# Side-chain preferences of a nanobody paratope on stage V sporulation protein G

## The chemical problem at the site

The target was stage V sporulation protein G (SpoVG), a small bacterial protein. The binder was a nanobody that met it with all three of its variable loops (CDR1, CDR2 and CDR3). The target's surface here is mixed. P18, F40 and F48 form a greasy patch, with V62 close by, while basic residues (R43, K67, K69) and acidic ones (E53, D65) surround it. A binder must therefore bury hydrophobic side chains while meeting charges of both signs. No laboratory measurements lie behind this note: the structures and the changes in binding are all computer predictions.

Residues are numbered sequentially along each chain as shown.

Target, SpoVG: MKVKLLRFYPFETSLKKPRLLGYADVELENIIIIRNIKLFESRHGGYFIQLPEVQKDGRSYVIIDIKSKDLLESIRRVVVDYYKENILSALSSGG

Starting nanobody, the first reference: QVQLVESGGGLVQPGRSLRLSCAASGYTLSFAYMAWYRQAPGKQRELVASILGDGSADYADSVKGRFTISRDNGKNTVYLQMNSLKPEDTAVYYCNVFVRSYWGQGTQVTVSS

Predicted structure:
């Protein structure tokens, strides 16, 4: 399945754990765009994603459920690779 | 609509064990970020253990070596095995699925002589 990163929106937060690093929009098979995928850093340095939710009356509702492990991993990888290459890389080089 | 039900809490003596369960309905948990938090009276809720979709687990320093998080995808259930319990483990334990998104009602754990 083709997965393409369209855009990443960095979000810096305090030292809350897991840390929210930003949001990603991805395109699947040149057909479906999923927006507002969250990227988190776990307490001990791993990265993981969380699919979009909506808030209503103080409650969160999952609006997309991806049952394929392989697809979820593909999405995670393109988002994490972009973050490391474009966000972390820029921070390390002084800006 | 995801519903989370914790169970397995209770009153136990120091050094004993408990196993907490969090059963989910209305959603498949096999890839979800899942975590146990606890909150003692007058304190902030703190992360105790988490488990990622790939099975990797993470623990607070205060419980490392004593607590084990695990998941049973066939039963849509996450567990917290709590060994060598101490009075400072006394708290309400909450199941969380997805970061800050879904919470159970909590189960009380009391460790006292």
């Amino acid at each position: 399945m083709k997965v393409k990163l369209l855009r990443f929106y960095p979000f810096e937060t305090s030292l809350k754990k897991p840390r929210l690093l930003g949001y990603a929009d991805v395109e699947l098979e040149n057909i479906i765009i999923i927006r507002n995928i969250k990227l988190f850093e776990s307490r001990h340095g791993g990265y993981f994603i969380q699919l979009p939710e909506v808030q209503k009356d103080g409650r969160s509702y999952v609006i997309i459920d991806i049952k394929s492990k392989d697809l979820l991993e593909s999405i995670r990888r393109v988002v994490v690779d972009y973050y490391k290459e474009n966000i972390l890389s820029a921070l390390s080089s002084g800006g | 609509q995801v519903q989370l039900v914790e169970s397995g809490g209770g009153l136990v003596q120091p050094g004993r064990s408990l196993r907490l369960s969090c059963a989910a309905s209305g959603y498949t948990l096999s890839f979800a970020y899942m975590a146990w938090y606890r909150q003692a009276p007058g304190k902030q809720r703190e992360l105790v253990a988490s488990i990622l979709g790939d099975g990797s687990a993470d623990y607070a320093d205060s419980v490392k070596g004593r607590f084990t998080i695990s998941r049973d995808n066939g039963k849509n259930t996450v567990y917290l095995q709590m060994n060598s319990l101490k009075p400072e483990d006394t708290a309400v334990y909450y199941c969380n699925v997805f970061v800050r998104s879904y919470w159970g009602q909590g189960t009380q754990v009391t460790v006292s002589s």

## CDR3 and the greasy patch

The first step combined F98N/V99T in CDR3. In the reference, F98 lay against the target's Q50 and V62. V99 sat on P18, F40, F48 and Q50, and its backbone hydrogen-bonded to Q50. Under F98N/V99T, the predicted affinity of this binder moved downward, and the reference stood. The model placed neither new side chain reliably. One likely reason is that both replacements brought polar groups to a largely hydrophobic area.

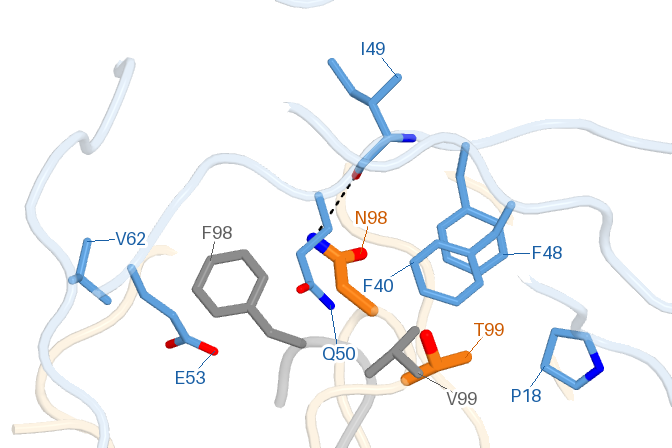
Close-up of F98N/V99T, with the old side chains in gray, the new ones in orange and target residues including P18, F40, F48, Q50 and V62 in blue. These views use one predicted model apiece and draw its polar contacts as dashes; a bond that most other predictions lack is treated as absent in the text.

The next step was Y27I/V99Y/Y102Q. Y27, in CDR1, packed on the target's V62 and D65 and hydrogen-bonded to D65. V99 held the place just described. Y102, in CDR3, packed on S60 and V62 and hydrogen-bonded to their backbones. The variant was scored against the reference, and its predicted binding was judged far worse, so nothing was carried forward. No dependable contacts could be assigned to the new residues. The loss of two aromatic rings, at 27 and 102, may have contributed.

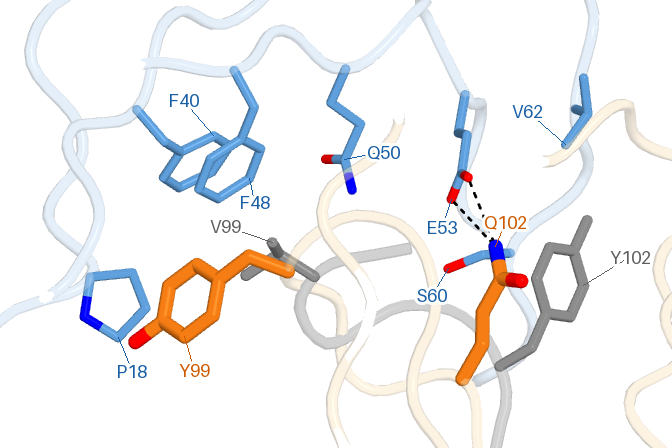
Close-up of V99Y and Y102Q, with target residues including F40, F48, Q50, S60 and V62.

D58N/S101N/Y102D followed. D58, in CDR2, packed on the target's R43 and H44 and hydrogen-bonded to H44. S101 hydrogen-bonded to E53, and Y102 still covered S60 and V62. With D58N/S101N/Y102D in place, modelled binding fell steeply, and the reference was kept. The new side chains had no trustworthy placement. Asparagine at 58 lacks the negative charge that aspartate offered beside basic R43, which is a plausible part of the loss.

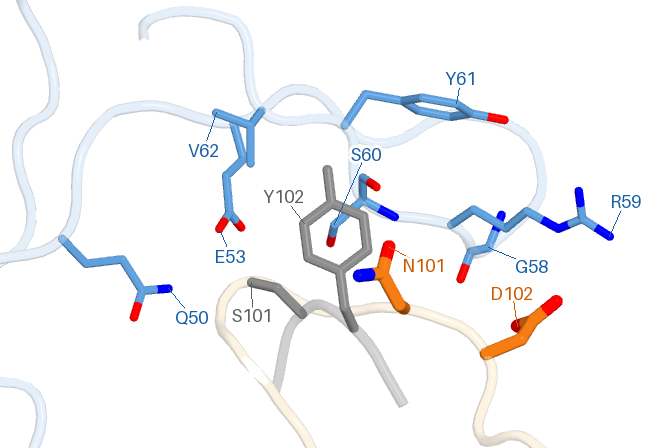
S101N and Y102D laid onto the earlier design's pose, near target residues including Q50, E53, S60 and V62.

In Y33Q/D58L/V99R, the CDR1 residue Y33 had packed on the target's P18 and F48, D58 had faced R43 and H44, and V99 had filled the greasy patch. What Y33Q/D58L/V99R produced, where SpoVG is concerned, was much weaker predicted binding, and all three replacements were dropped. The variant's contacts could not be resolved. Arginine at 99 would bring a charge to a hydrophobic surface, a probable handicap.

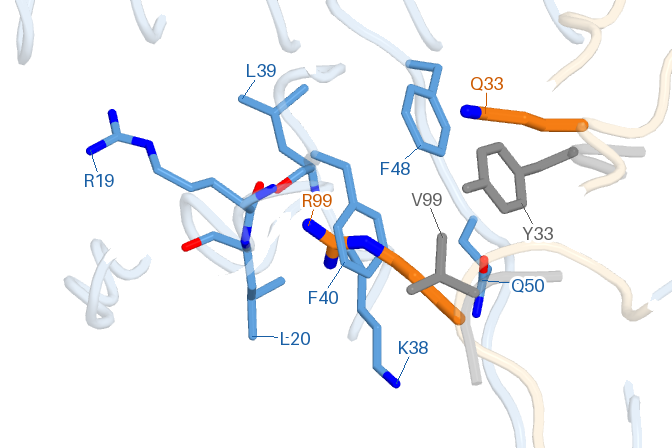
Y33Q and V99R laid onto the earlier design's pose, near target residues including F40, F48 and Q50.

Y59W/V99W paired a peripheral position with a central one. Y59, in CDR2, made only marginal contact with the target's R43 and H44, whereas V99 was embedded among P18, F40, F48 and Q50. Under Y59W/V99W, the computed affinity moved far downward, and the reference did not change. Neither tryptophan was placed with confidence. Tryptophan is much larger than valine, so crowding at 99 is a reasonable inference.

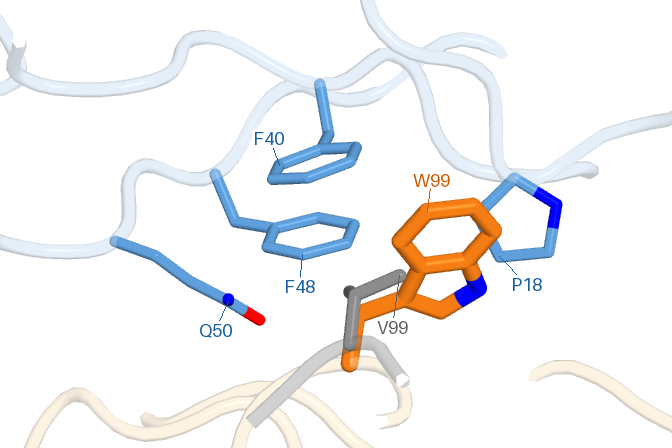
Close-up of V99W, with target residues P18, F40, F48 and Q50.

## The CDR2 rim and the polar edge of CDR3

D58E/S101D altered two polar contacts: D58 with the target's R43 and H44, and S101 with E53. The variant was compared with the reference, and its binding was predicted to be far worse; both replacements were discarded. The new contacts remained undefined. D101 would place a negative charge near the target's own acidic E53, so repulsion may have played a part.

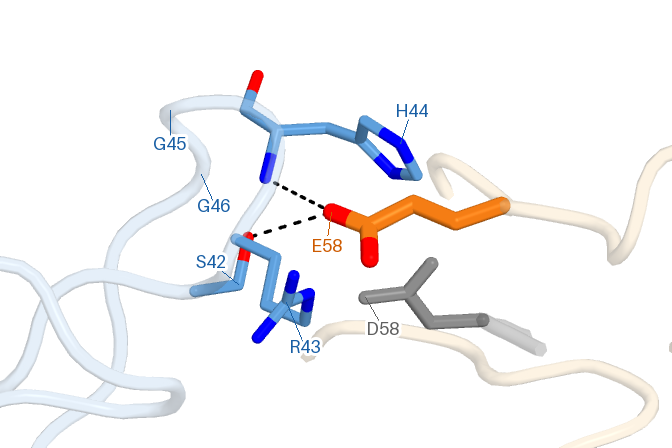
Close-up of D58E, with target residues including R43 and H44.

F98T/S101K again involved F98, which packed on the target's Q50 and V62, and S101, which hydrogen-bonded to E53. With F98T/S101K in place, binding was predicted to drop sharply, and the reference stayed as it was. The model settled on no clear arrangement for either residue. Charge alone would seem to favor lysine near E53, but lysine is far bulkier than serine, and its size may have mattered more.

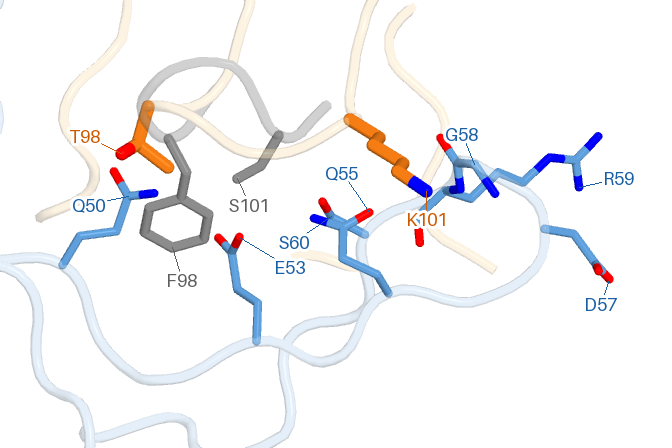
F98T and S101K laid onto the earlier design's pose, near target residues including Q50, E53 and S60.

F31M/D58N joined CDR1 to CDR2. F31 packed on the target's K67, S68, K69 and L72, and D58 contacted R43 and H44. What F31M/D58N produced, where the target is concerned, was much weaker modelled binding, and neither replacement was retained. Its interface could not be described with confidence. Methionine is still hydrophobic, so the lost negative charge at 58 is one candidate cause, though the pair was not separated.

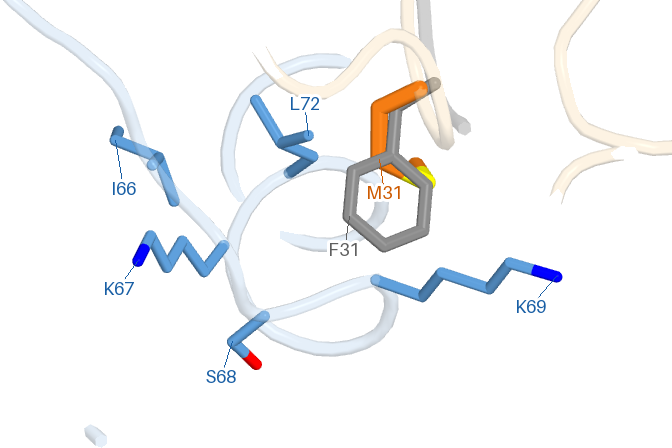
F31M laid onto the earlier design's pose, near target residues K67, S68, K69 and L72.

F98L/V99P/S101D changed three CDR3 residues: F98 on the target's Q50 and V62, V99 on the greasy patch with its backbone bonded to Q50, and S101 bonded to E53. Under F98L/V99P/S101D, the expected affinity moved far downward, leaving the reference in place. No reliable new contacts emerged. Proline restricts the backbone, which may have disturbed the backbone hydrogen bond at 99.

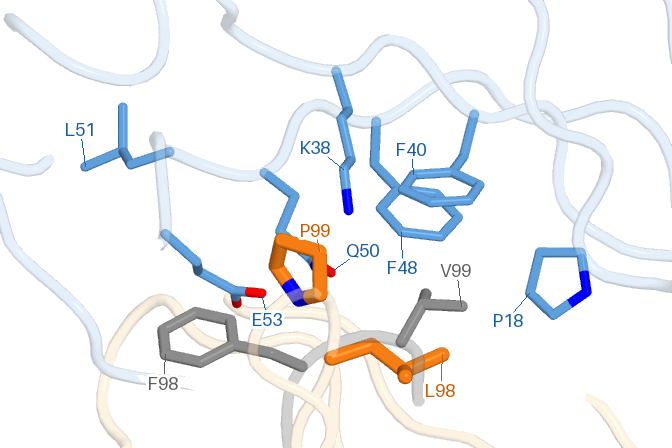
F98L and V99P laid onto the earlier design's pose, near target residues including P18, F40, F48 and Q50.

## CDR1 against the basic strand and helix

F31E/Y59W replaced F31, which lay on the target's K67, S68, K69 and L72, and Y59, which was marginal to R43 and H44. The variant was set against the reference, and its predicted binding was judged far worse; the reference was unchanged. Where the new side chains would sit stayed unclear. Glutamate could in principle attract the nearby lysines, but it gives up the hydrophobic surface that phenylalanine offered L72, a likely cost.

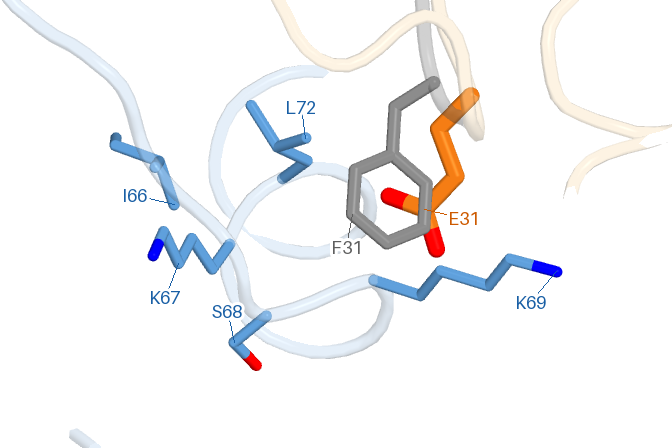
F31E laid onto the earlier design's pose, near target residues K67, S68, K69 and L72.

In Y27F/Y33W/R100K, Y27 had packed on the target's V62 and D65 and hydrogen-bonded to D65, Y33 had packed on P18 and F48, and R100 had sat near the like-charged K16. With Y27F/Y33W/R100K in place, computed binding fell by a large margin, and none of the three was kept. The resulting contacts were too uncertain to read. Phenylalanine has no hydroxyl, so the side-chain hydrogen bond from 27 to D65 would be lost, perhaps at a cost.

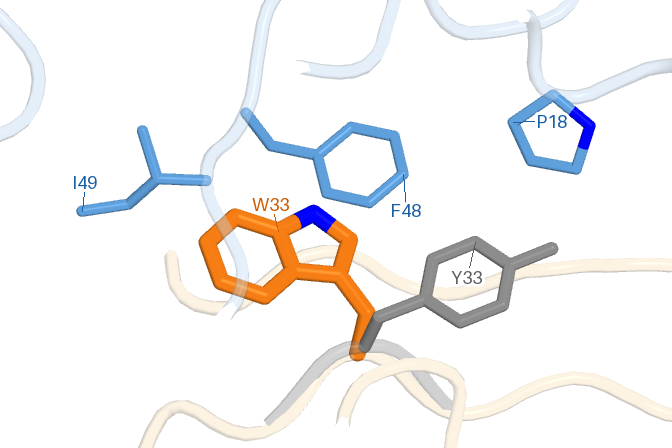
Y33W laid onto the earlier design's pose, near target residues P18, F48 and I49.

S30W/F31L changed adjacent CDR1 residues. S30 had no steady contact with the target, while F31 covered K67, S68, K69 and L72. What S30W/F31L produced, where SpoVG is concerned, was tighter predicted binding, and both replacements entered the reference. The side chain of W30 hydrogen-bonded to the backbone of K67 and packed on K69 and L72, while L31 lay on L72 and E73. Nearby, Y27 gained contacts with I64, and the backbone of T28 hydrogen-bonded to D65. The large aromatic surface of W30 probably helped, although the pair was tested only together.

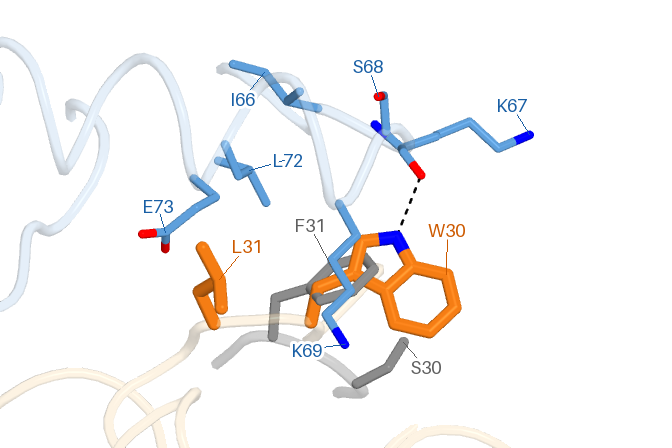
Close-up of S30W/F31L, with target residues including K67, K69, L72 and E73.

Y27I/T28R was built on that new reference. Y27 now packed on the target's V62, I64 and D65 and hydrogen-bonded to the backbone of I64. T28 packed on K67 and hydrogen-bonded to D65 through both backbone and side chain. Under Y27I/T28R, the predicted affinity moved far downward, and both were rejected. R28 formed a salt bridge with D65 but also sat close to the like-charged K67. I27 kept only V62, and W30 lost its hydrogen bond to K67 and its packing on L72. Repulsion between R28 and K67 may have offset the salt bridge.

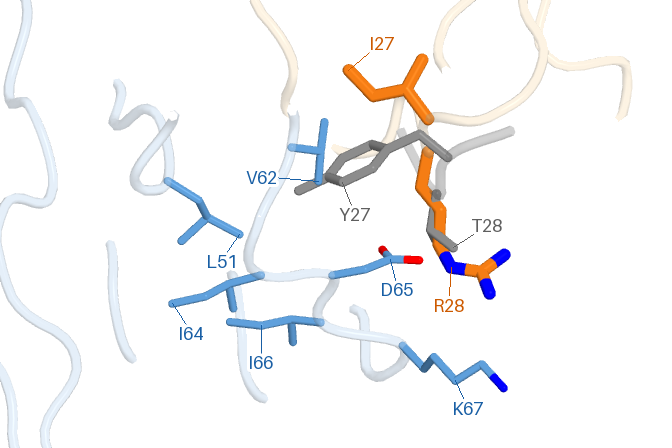
Close-up of Y27I/T28R, with target residues including V62, I64, D65 and K67.

## Contacts across the three loops

T28H/G53F paired T28, with its contacts to the target's D65 and K67, and G53 in CDR2, which had no steady contact. The variant was scored against the reference, and its predicted binding was judged better; both replacements were carried forward. H28 kept both hydrogen bonds to D65 and its packing on K67, and added packing on D65. F53 packed on R76, as L31 now did too. D58 lost a salt bridge with R43. An aromatic ring suits the flat, cationic end of an arginine, which may explain part of the gain.

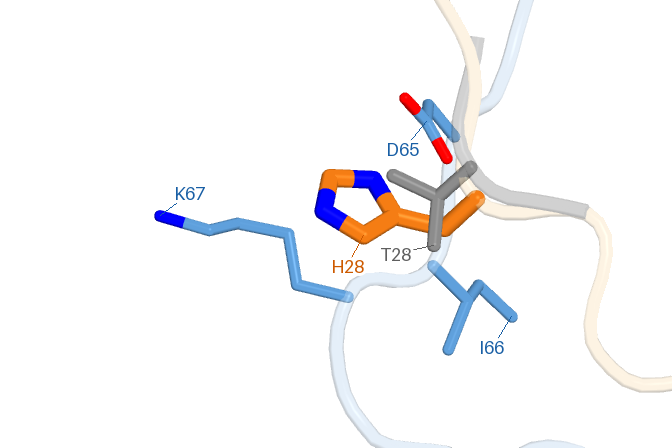
Close-up of T28H, with target residues D65, I66 and K67.

A32N/F98D/R100Q came next. In the current reference neither A32 nor R100 touched the target steadily, and F98 packed on Q50 and V62. With A32N/F98D/R100Q in place, modelled binding rose, and all three became part of the reference. D98 kept only Q50, while N32 and Q100 made no steady contacts. Elsewhere, V2 packed on V62, the backbone of S101 hydrogen-bonded to S60 and Y102 packed on S60, but Y27 lost its contacts with I64. These mixed changes do not fully explain the gain; a less positive CDR3 beside a target rich in lysine is one possibility.

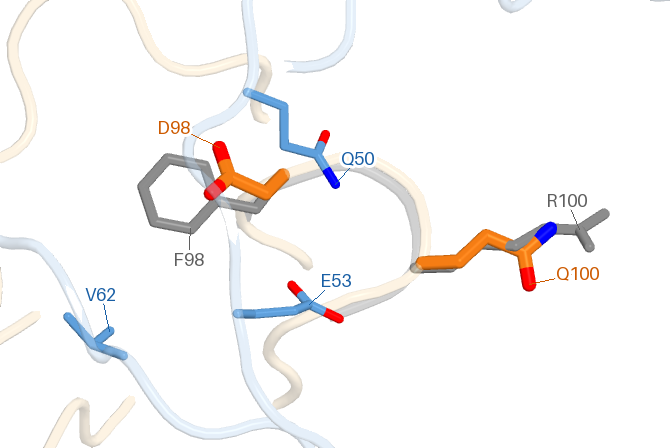
Close-up of F98D and R100Q, with target residues Q50, E53 and V62.

L52S/V99W returned to the greasy patch. L52, in CDR2, packed on the target's S42, G46 and F48. V99 packed on P18, F40 and F48, with its backbone bonded to Q50. What L52S/V99W produced, where the target is concerned, was much weaker predicted binding, and the reference was left intact. The new side chains could not be placed dependably. Serine offers little hydrophobic surface to F48, a likely contributor.

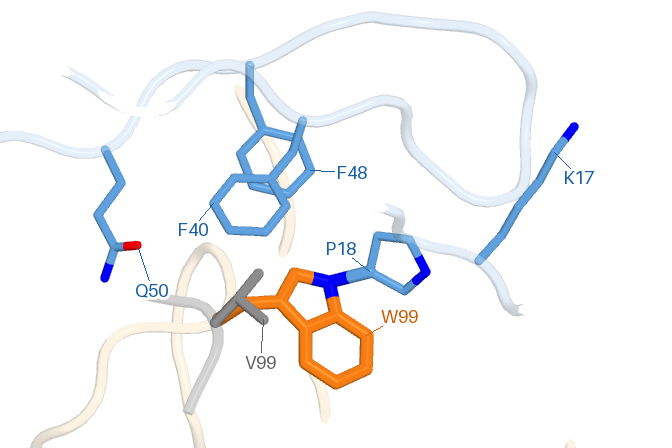
Close-up of V99W, with target residues including P18, F40, F48 and Q50.

The best design overall was therefore the one carrying T28H/S30W/F31L/A32N/G53F/F98D/R100Q, with predicted binding far better than that of the starting nanobody.

Final nanobody: QVQLVESGGGLVQPGRSLRLSCAASGYHLWLNYMAWYRQAPGKQRELVASILFDGSADYADSVKGRFTISRDNGKNTVYLQMNSLKPEDTAVYYCNVDVQSYWGQGTQVTVSS

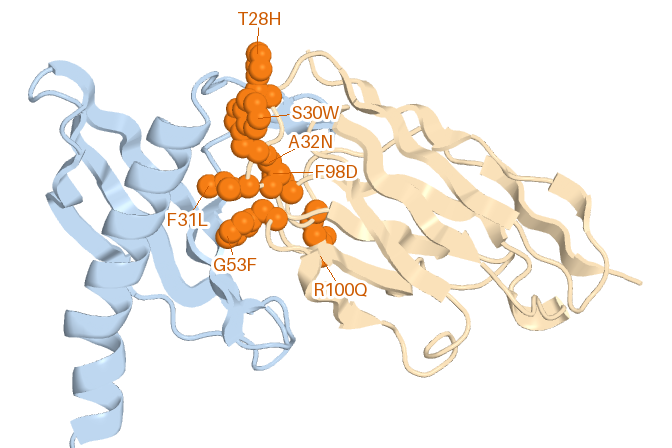
The whole final complex, with the target in pale blue, the binder in pale orange and the side chains that differ from the start as orange spheres.

## What this target wants from a binder

The predictions favor a compact hydrophobic core on the target's P18, F40 and F48, supplied by V99, Y33 and L52. Threonine, tyrosine, arginine, tryptophan and proline at 99 all accompanied losses, as did glutamine and tryptophan at 33 and serine at 52. Each came with other changes, so the individual costs are unknown, but keeping the original residues is the safer course.

Around that core, the predictions favor tyrosine at 27 and 102, aspartate at 58 beside R43 and H44, and small, polar serine at 101 near Q50, E53 and S60. Every replacement tried at these four positions belonged to a losing combination.

Over the strand and helix, tryptophan at 30 and leucine at 31 suit K67, K69 and L72, and phenylalanine at 53 can cover R76. Histidine at 28 fits between D65 and K67, where arginine appeared in a losing pair. At 98, aspartate was part of a gain, while asparagine, threonine and leucine were not, for reasons the contacts leave open. What to avoid, on this evidence, is bulk or charge at 99, loss of the acid at 58, and extra positive charge near the target's lysines.